# Nanobody design against a Kineosporia 4'-phosphopantetheinyl transferase superfamily protein

Target sequence: MPEARTTPEPTLTSIPPAGAHPAPAGSAVEIWWARVDVGNLSDDTRTRLASDLDESRTAKIERYRRAEDRDRGLAAHSLLRRVLTSVTGTPPAELDLGSFCITCNEHGHGKPYLSSGDGARPVELNLSHSGEIVIVALAAPGVQIGVDVEQSRTVDWDAMRSSIFADQEWAATERRTDREHRRLFTWARKESSVKASGHGLSLPLRGVVTVEETEGTWSASMPQGVGRVAGADLDLGPDVAAAVAVLRESGWPEPPALHQVEIG

Starting nanobody, numbered sequentially along its chain: QVQLQESGGGLVQAGGSLRLSCAASAADFRRYFMGWYRQAPGKERAAAAAAAPDGSTSAADSVKGRFTISRDNAKNTVYLQMNSLKPEDTAVYYCAAFRFGSDGDDYWGQGTQVTVSS

All structures and binding effects here are computed estimates that would need confirming by experiment.

## 1. F100H/D105F

Imagine the starting binder, our working design, with F100H/D105F in CDR3. How would its affinity compare?

Predicted affinity is lower. Binder F100 lies against target E150, R153, V155 and W187, while binder D105 forms salt bridges with target R66 and R72. The variant has no reliable placement. Both a smaller, more polar ring at 100 and the lost charge at 105 could contribute.

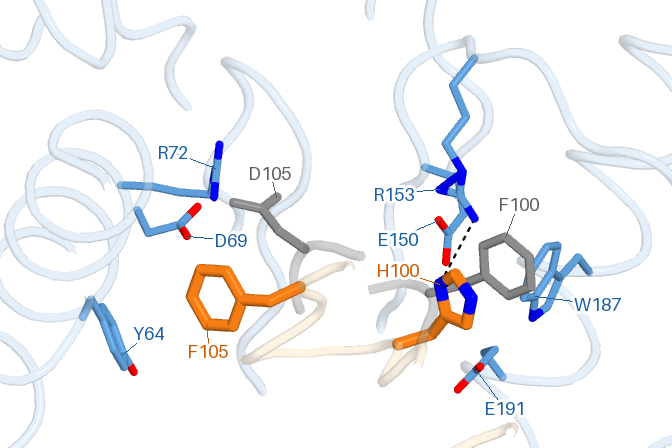
F100H/D105F near target D69, R72, E150 and W187, with old side chains gray, new ones orange and target residues blue. The close-ups each come from a single predicted structure, whose polar contacts are dashed; some don't hold up in repeat predictions, and the text doesn't count them.

## 2. S102L

Does S102L in CDR3 favor or disfavor binding?

It is predicted to disfavor binding. Binder S102 only grazes target L127, S128, H129, D148 and K195, and with leucine the complex becomes uncertain. A bulkier, greasy side chain may fit poorly in these largely polar surroundings.

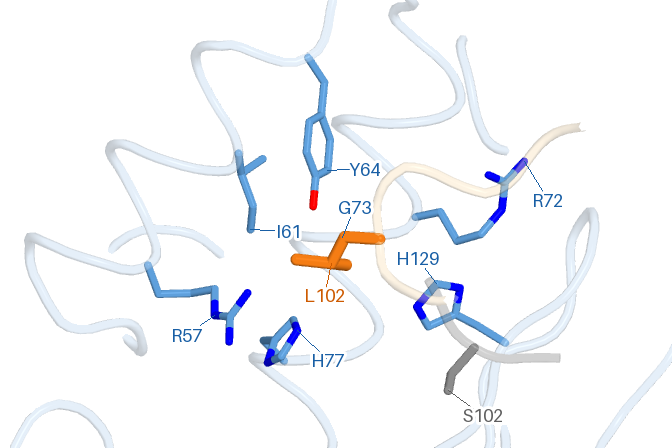
S102L overlaid on the earlier pose, near target Y64, R72, H77 and H129.

## 3. F100T

True or false: the F100T variant binds less tightly than the working design?

True, as modelled, and no dependable binding pose emerges. Threonine is probably too short and polar to replace the phenyl ring against target V155 and W187. This shows that a swap at binder position 100 can be costly by itself.

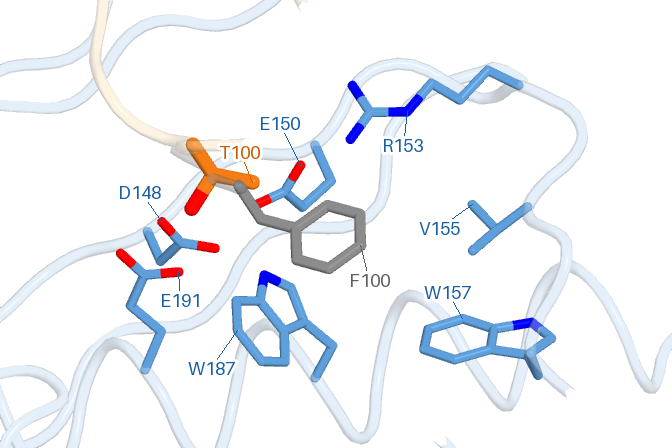
F100T overlaid on the earlier pose, near target E150, R153, V155 and W187.

## 4. F98L/D106T

How would affinity compare with F98L/D106T in CDR3?

Computed affinity is roughly unchanged. Binder L98 rests on target M160 as the phenylalanine does, suggesting that another hydrophobic side chain can serve here. Binder D106 only brushes target R153, and threonine finds no lasting partner. Elsewhere, binder Q3, A47 and D105 lose their links to target R65, D156 and R72, respectively, at little apparent net cost.

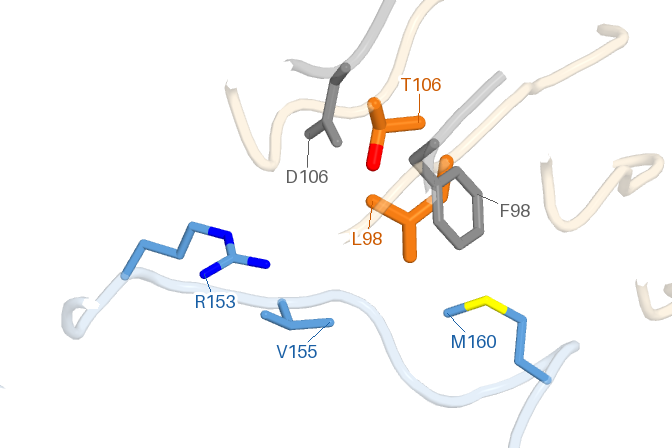
F98L/D106T beside target R153, V155 and M160.

## 5. G101N

Does G101N in CDR3 help or hinder binding?

It is predicted to do neither. The backbone of binder G101 hydrogen-bonds to target E150, whereas asparagine bonds to target D148 and E191. Binder Q3 leaves target R65, and binder D105 loses its bridge to target R72. Gains and losses may simply cancel, so the working design stays as it is.

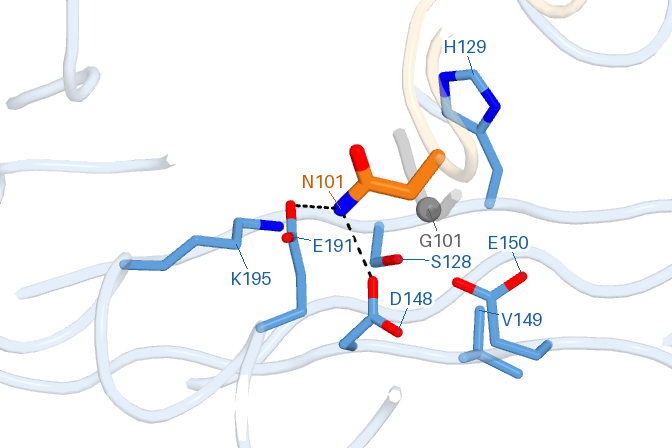
G101N among target D148, E150, E191 and K195.

## 6. A52G/D105R

True or false: combining A52G in CDR2 with D105R in CDR3 weakens binding?

False; predicted binding is far tighter, and this becomes the working design. Binder D105 pairs with target R66 and R72 but sits close to the like-charged target D69. Arginine forms a salt bridge with D69 and lies along R66, despite their shared positive charge. Binder position 52 only skims target S163 either way.

The pose also shifts. Binder R31 gains a salt bridge with target E191 and leans on target L201, binder Q1 replaces Q3 against target R65, and binder A47 loses its backbone bond to target D156. The gain may come from this reseating, and neither swap can take sole credit.

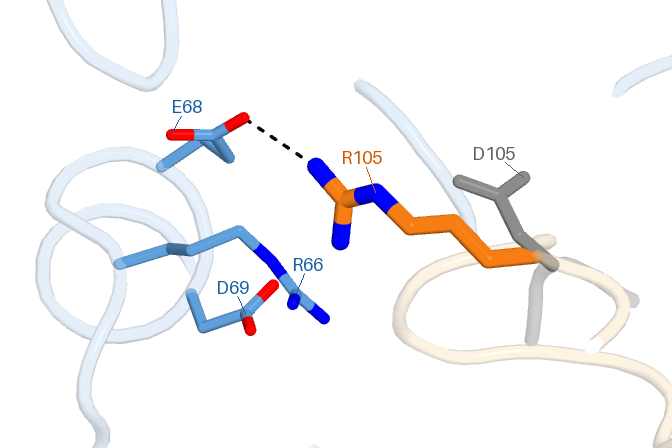
D105R near target R66, E68 and D69, with the old binder overlaid on the new pose.

## 7. F33E

Imagine the working design with F33E in CDR1. How would its affinity compare?

Predicted affinity is far lower, with no convincing placement on the target. Binder F33 nestles against target M160, S163, I164 and W187. Glutamate would remove the ring and bury a charge in a mostly hydrophobic patch, a likely reason for the drop.

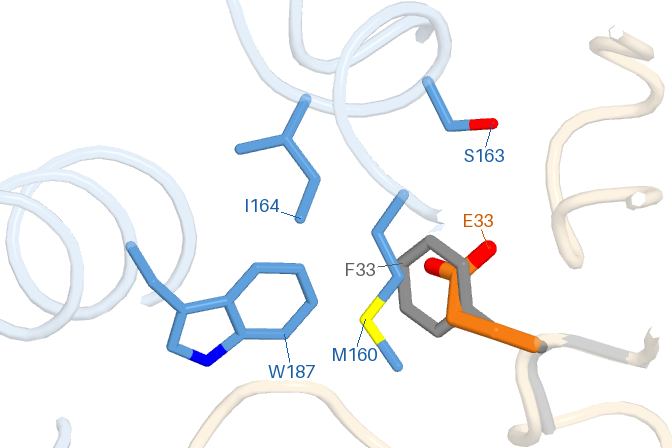
F33E overlaid on the earlier pose, near target M160, S163, I164 and W187.

## 8. F33Y

Does F33Y favor or disfavor binding?

It strongly disfavors binding in the prediction. Tyrosine touches the same target residues as phenylalanine, and binder A47 gains contact with target A159. However, binder R31 loses target E191 and L201, and binder Y37 loses a hydrogen bond to target D156. The added hydroxyl may nudge the binder enough to disturb these other contacts.

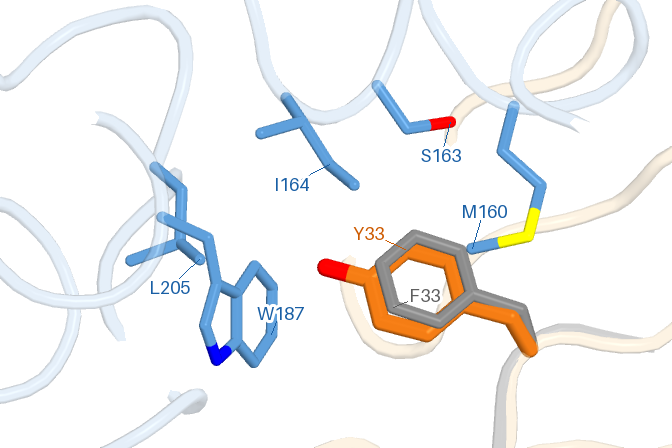
F33Y against target M160, S163, I164, W187 and L205.

## 9. G101R

True or false: the G101R variant binds less tightly than the working design?

True, and by a wide predicted margin. The glycine's backbone bond to target E150 gives way to a salt bridge with target E191, close to the positive target K195. Binder R31 loses both E191 and L201, though binder A47 and F100 gain some packing. The new arginine may compete with R31 while suffering repulsion from K195.

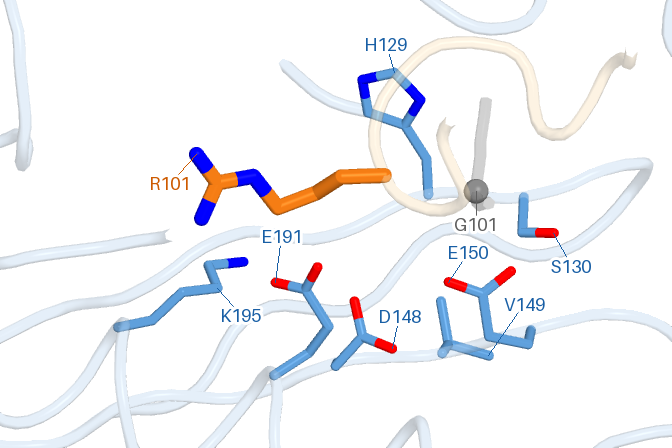
G101R near target D148, E150, E191 and K195.

## 10. F100M/R105Y

What happens to affinity with F100M/R105Y in CDR3?

Computed affinity falls steeply, and the pose is unresolved. In the working design, binder F100 fills a pocket of target E150, V155, W157, M160, I164, L184 and W187. Flexible methionine may fill it less well, while tyrosine at 105 cannot keep the salt bridge to target D69. Their separate effects are unknown.

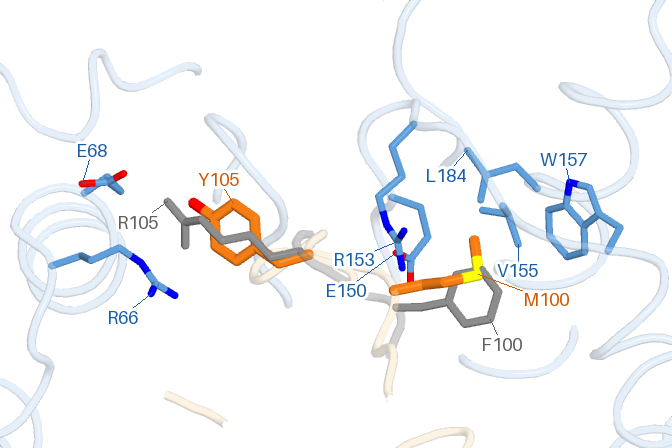
F100M/R105Y overlaid on the earlier pose, near target R66, E150, V155, W157 and L184.

## 11. D106W

Does D106W in CDR3 help or hinder binding?

It is predicted to help, and the working design now carries A52G/D105R/D106W. Binder D106 forms a salt bridge with target R153. Tryptophan instead hydrogen-bonds to the backbone of target T154 and spreads over target D156 and M160. Binder G104 loses its backbone bond to R153, and binder Q1 moves from target R65 to Y64. A broad ring that can also donate a hydrogen bond seems worth more here than an ion pair.

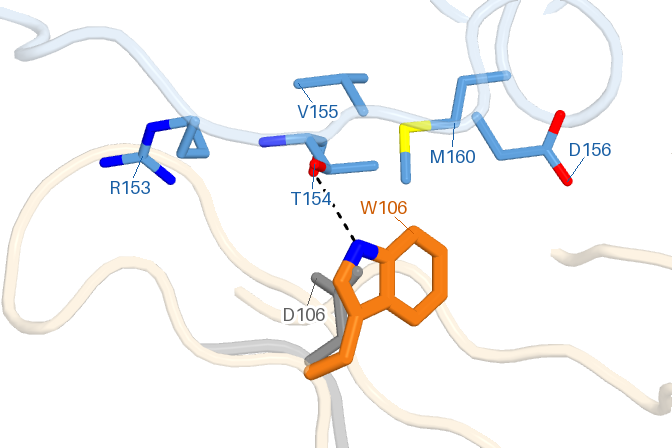
D106W beside target R153, T154, D156 and M160.

## 12. G52M/D54V

True or false: G52M/D54V in CDR2 loosens binding?

True, according to the prediction. Binder M52 reaches target S163 and I164, which glycine hardly approaches, and position 54 trades target P204 for L201 and S202. Meanwhile, binder F33 loses target S163 and binder A50 loses target A159. The new packing may displace useful neighbors, although either swap could be responsible.

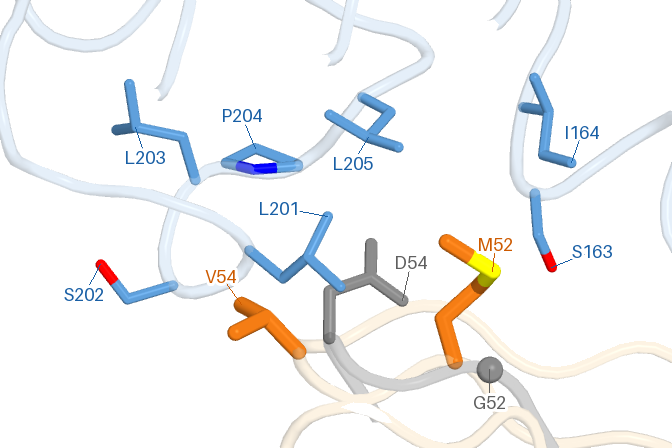
G52M/D54V near target S163, I164, L201, S202 and P204.

## 13. F33Y

Imagine F33Y again, now alongside W106. How would affinity compare with the working design?

Predicted affinity is lower, though the drop is smaller than in variant 8. Binder Y33 stays against target M160, I164 and W187 and hydrogen-bonds to target S163. Binder S56 still touches S163 but loses its own bond to it. The hydroxyl appears merely to take over an existing bond, perhaps while paying a price for burial.

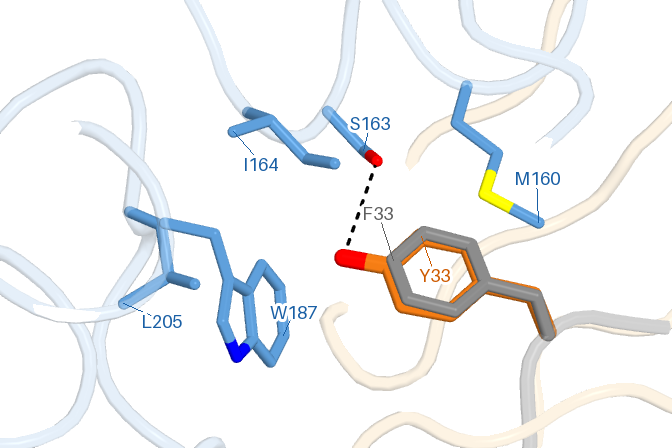
F33Y in the W106 design, against target M160, S163, I164 and W187.

## 14. P53A

Does P53A in CDR2 favor or disfavor binding?

It is predicted to disfavor binding sharply. Binder P53 sits against target L201, which alanine scarcely reaches. A new backbone hydrogen bond from binder S102 to target R72 does not compensate. Proline probably supplies both a nonpolar surface and a restraint on the loop's shape.

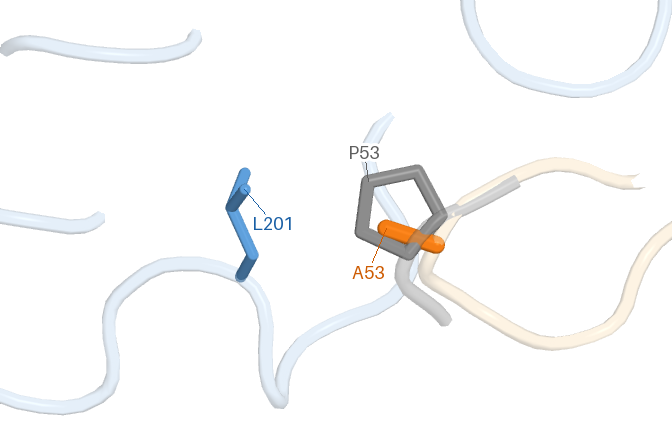
P53A next to target L201.

## 15. P53E

True or false: the P53E variant binds less tightly than the working design?

True; modelled binding is much weaker, and no trustworthy pose is found. Glutamate gives up proline's rigidity and would bring a charge toward the hydrophobic target L201. Together with the alanine result, this suggests that the ring itself matters.

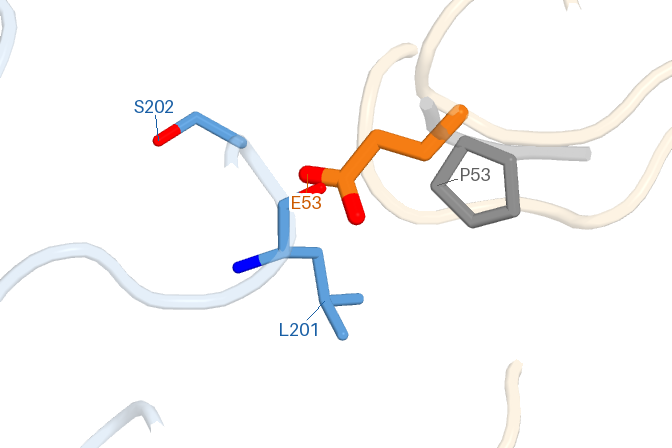
P53E overlaid on the earlier pose, near target L201 and S202.

## 16. F100V

How would a binder differing only by F100V compare in affinity?

Its predicted affinity is far lower, and its placement is uncertain. Valine is hydrophobic but probably too short to span the pocket from target V155 to I164 and W187. Since threonine also does poorly at binder position 100, size and shape seem to count as well as greasiness.

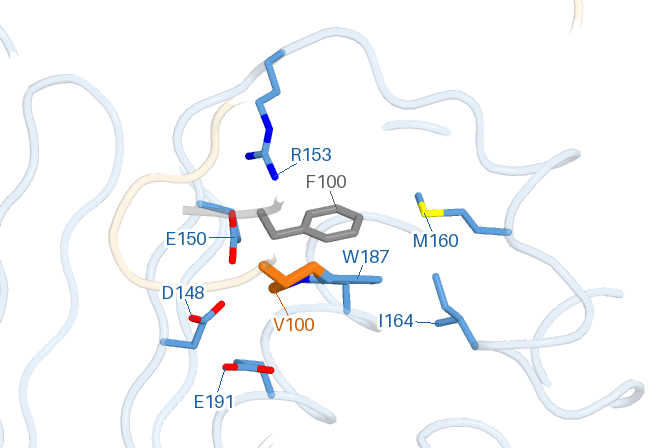
F100V near target E150, M160, I164 and W187.

## 17. F33L

Does F33L help or hinder binding?

It is predicted to hinder binding greatly, leaving no well-defined complex. Leucine keeps the nonpolar character of binder F33 but lacks its flat face against target M160, I164 and W187. With glutamate and tyrosine also losing ground, the site appears to prefer an unsubstituted aromatic ring.

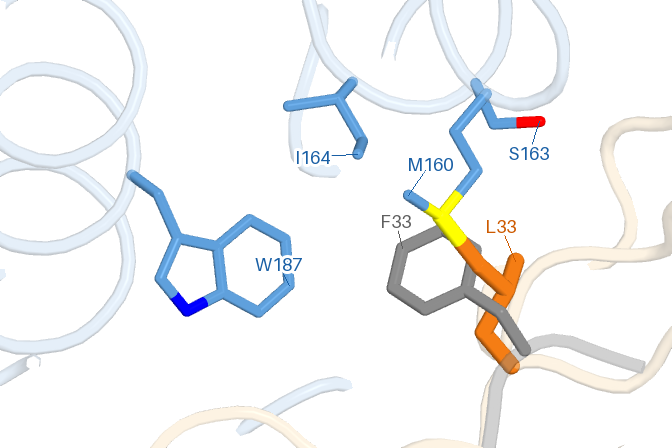
F33L overlaid on the earlier pose, near target M160, S163, I164 and W187.

## What this target wants from a binder

The best design is variant 11, carrying A52G/D105R/D106W. It has a confidently modelled interface and is predicted to bind far better than the start.

Final sequence: QVQLQESGGGLVQAGGSLRLSCAASAADFRRYFMGWYRQAPGKERAAAAAAGPDGSTSAADSVKGRFTISRDNAKNTVYLQMNSLKPEDTAVYYCAAFRFGSDGRWYWGQGTQVTVSS

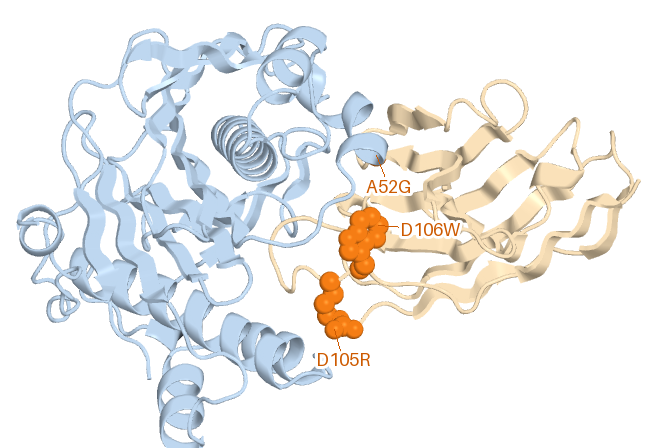
The whole final complex, with the target pale blue, the binder pale orange and side chains that differ from the start as orange spheres.

The predictions favor phenylalanine at binder positions 33 and 100, covering the hydrophobic surface around target M160, I164 and W187. They favor proline at 53 against target L201, and tryptophan at 106 over target D156 and M160. Position 98 appears more forgiving, accepting leucine in an early paired swap.

Around this core, the predictions favor keeping binder R31 paired with target E191, and a small residue at 102, where serine makes backbone hydrogen bonds with target H129 and G131. Glycine suits 101, though asparagine is tolerated in the starting design. G52 and R105 are supported only as a pair, and R105's salt bridge to target D69 is absent from the final model, so it may not be essential.

The predictions argue against smaller or more polar residues at 33 and 100, a hydroxyl on the ring at 33, replacing proline 53, arginine at 101, leucine at 102 and the G52M/D54V combination. A new contact can cost an existing one, so judge each swap across the whole interface.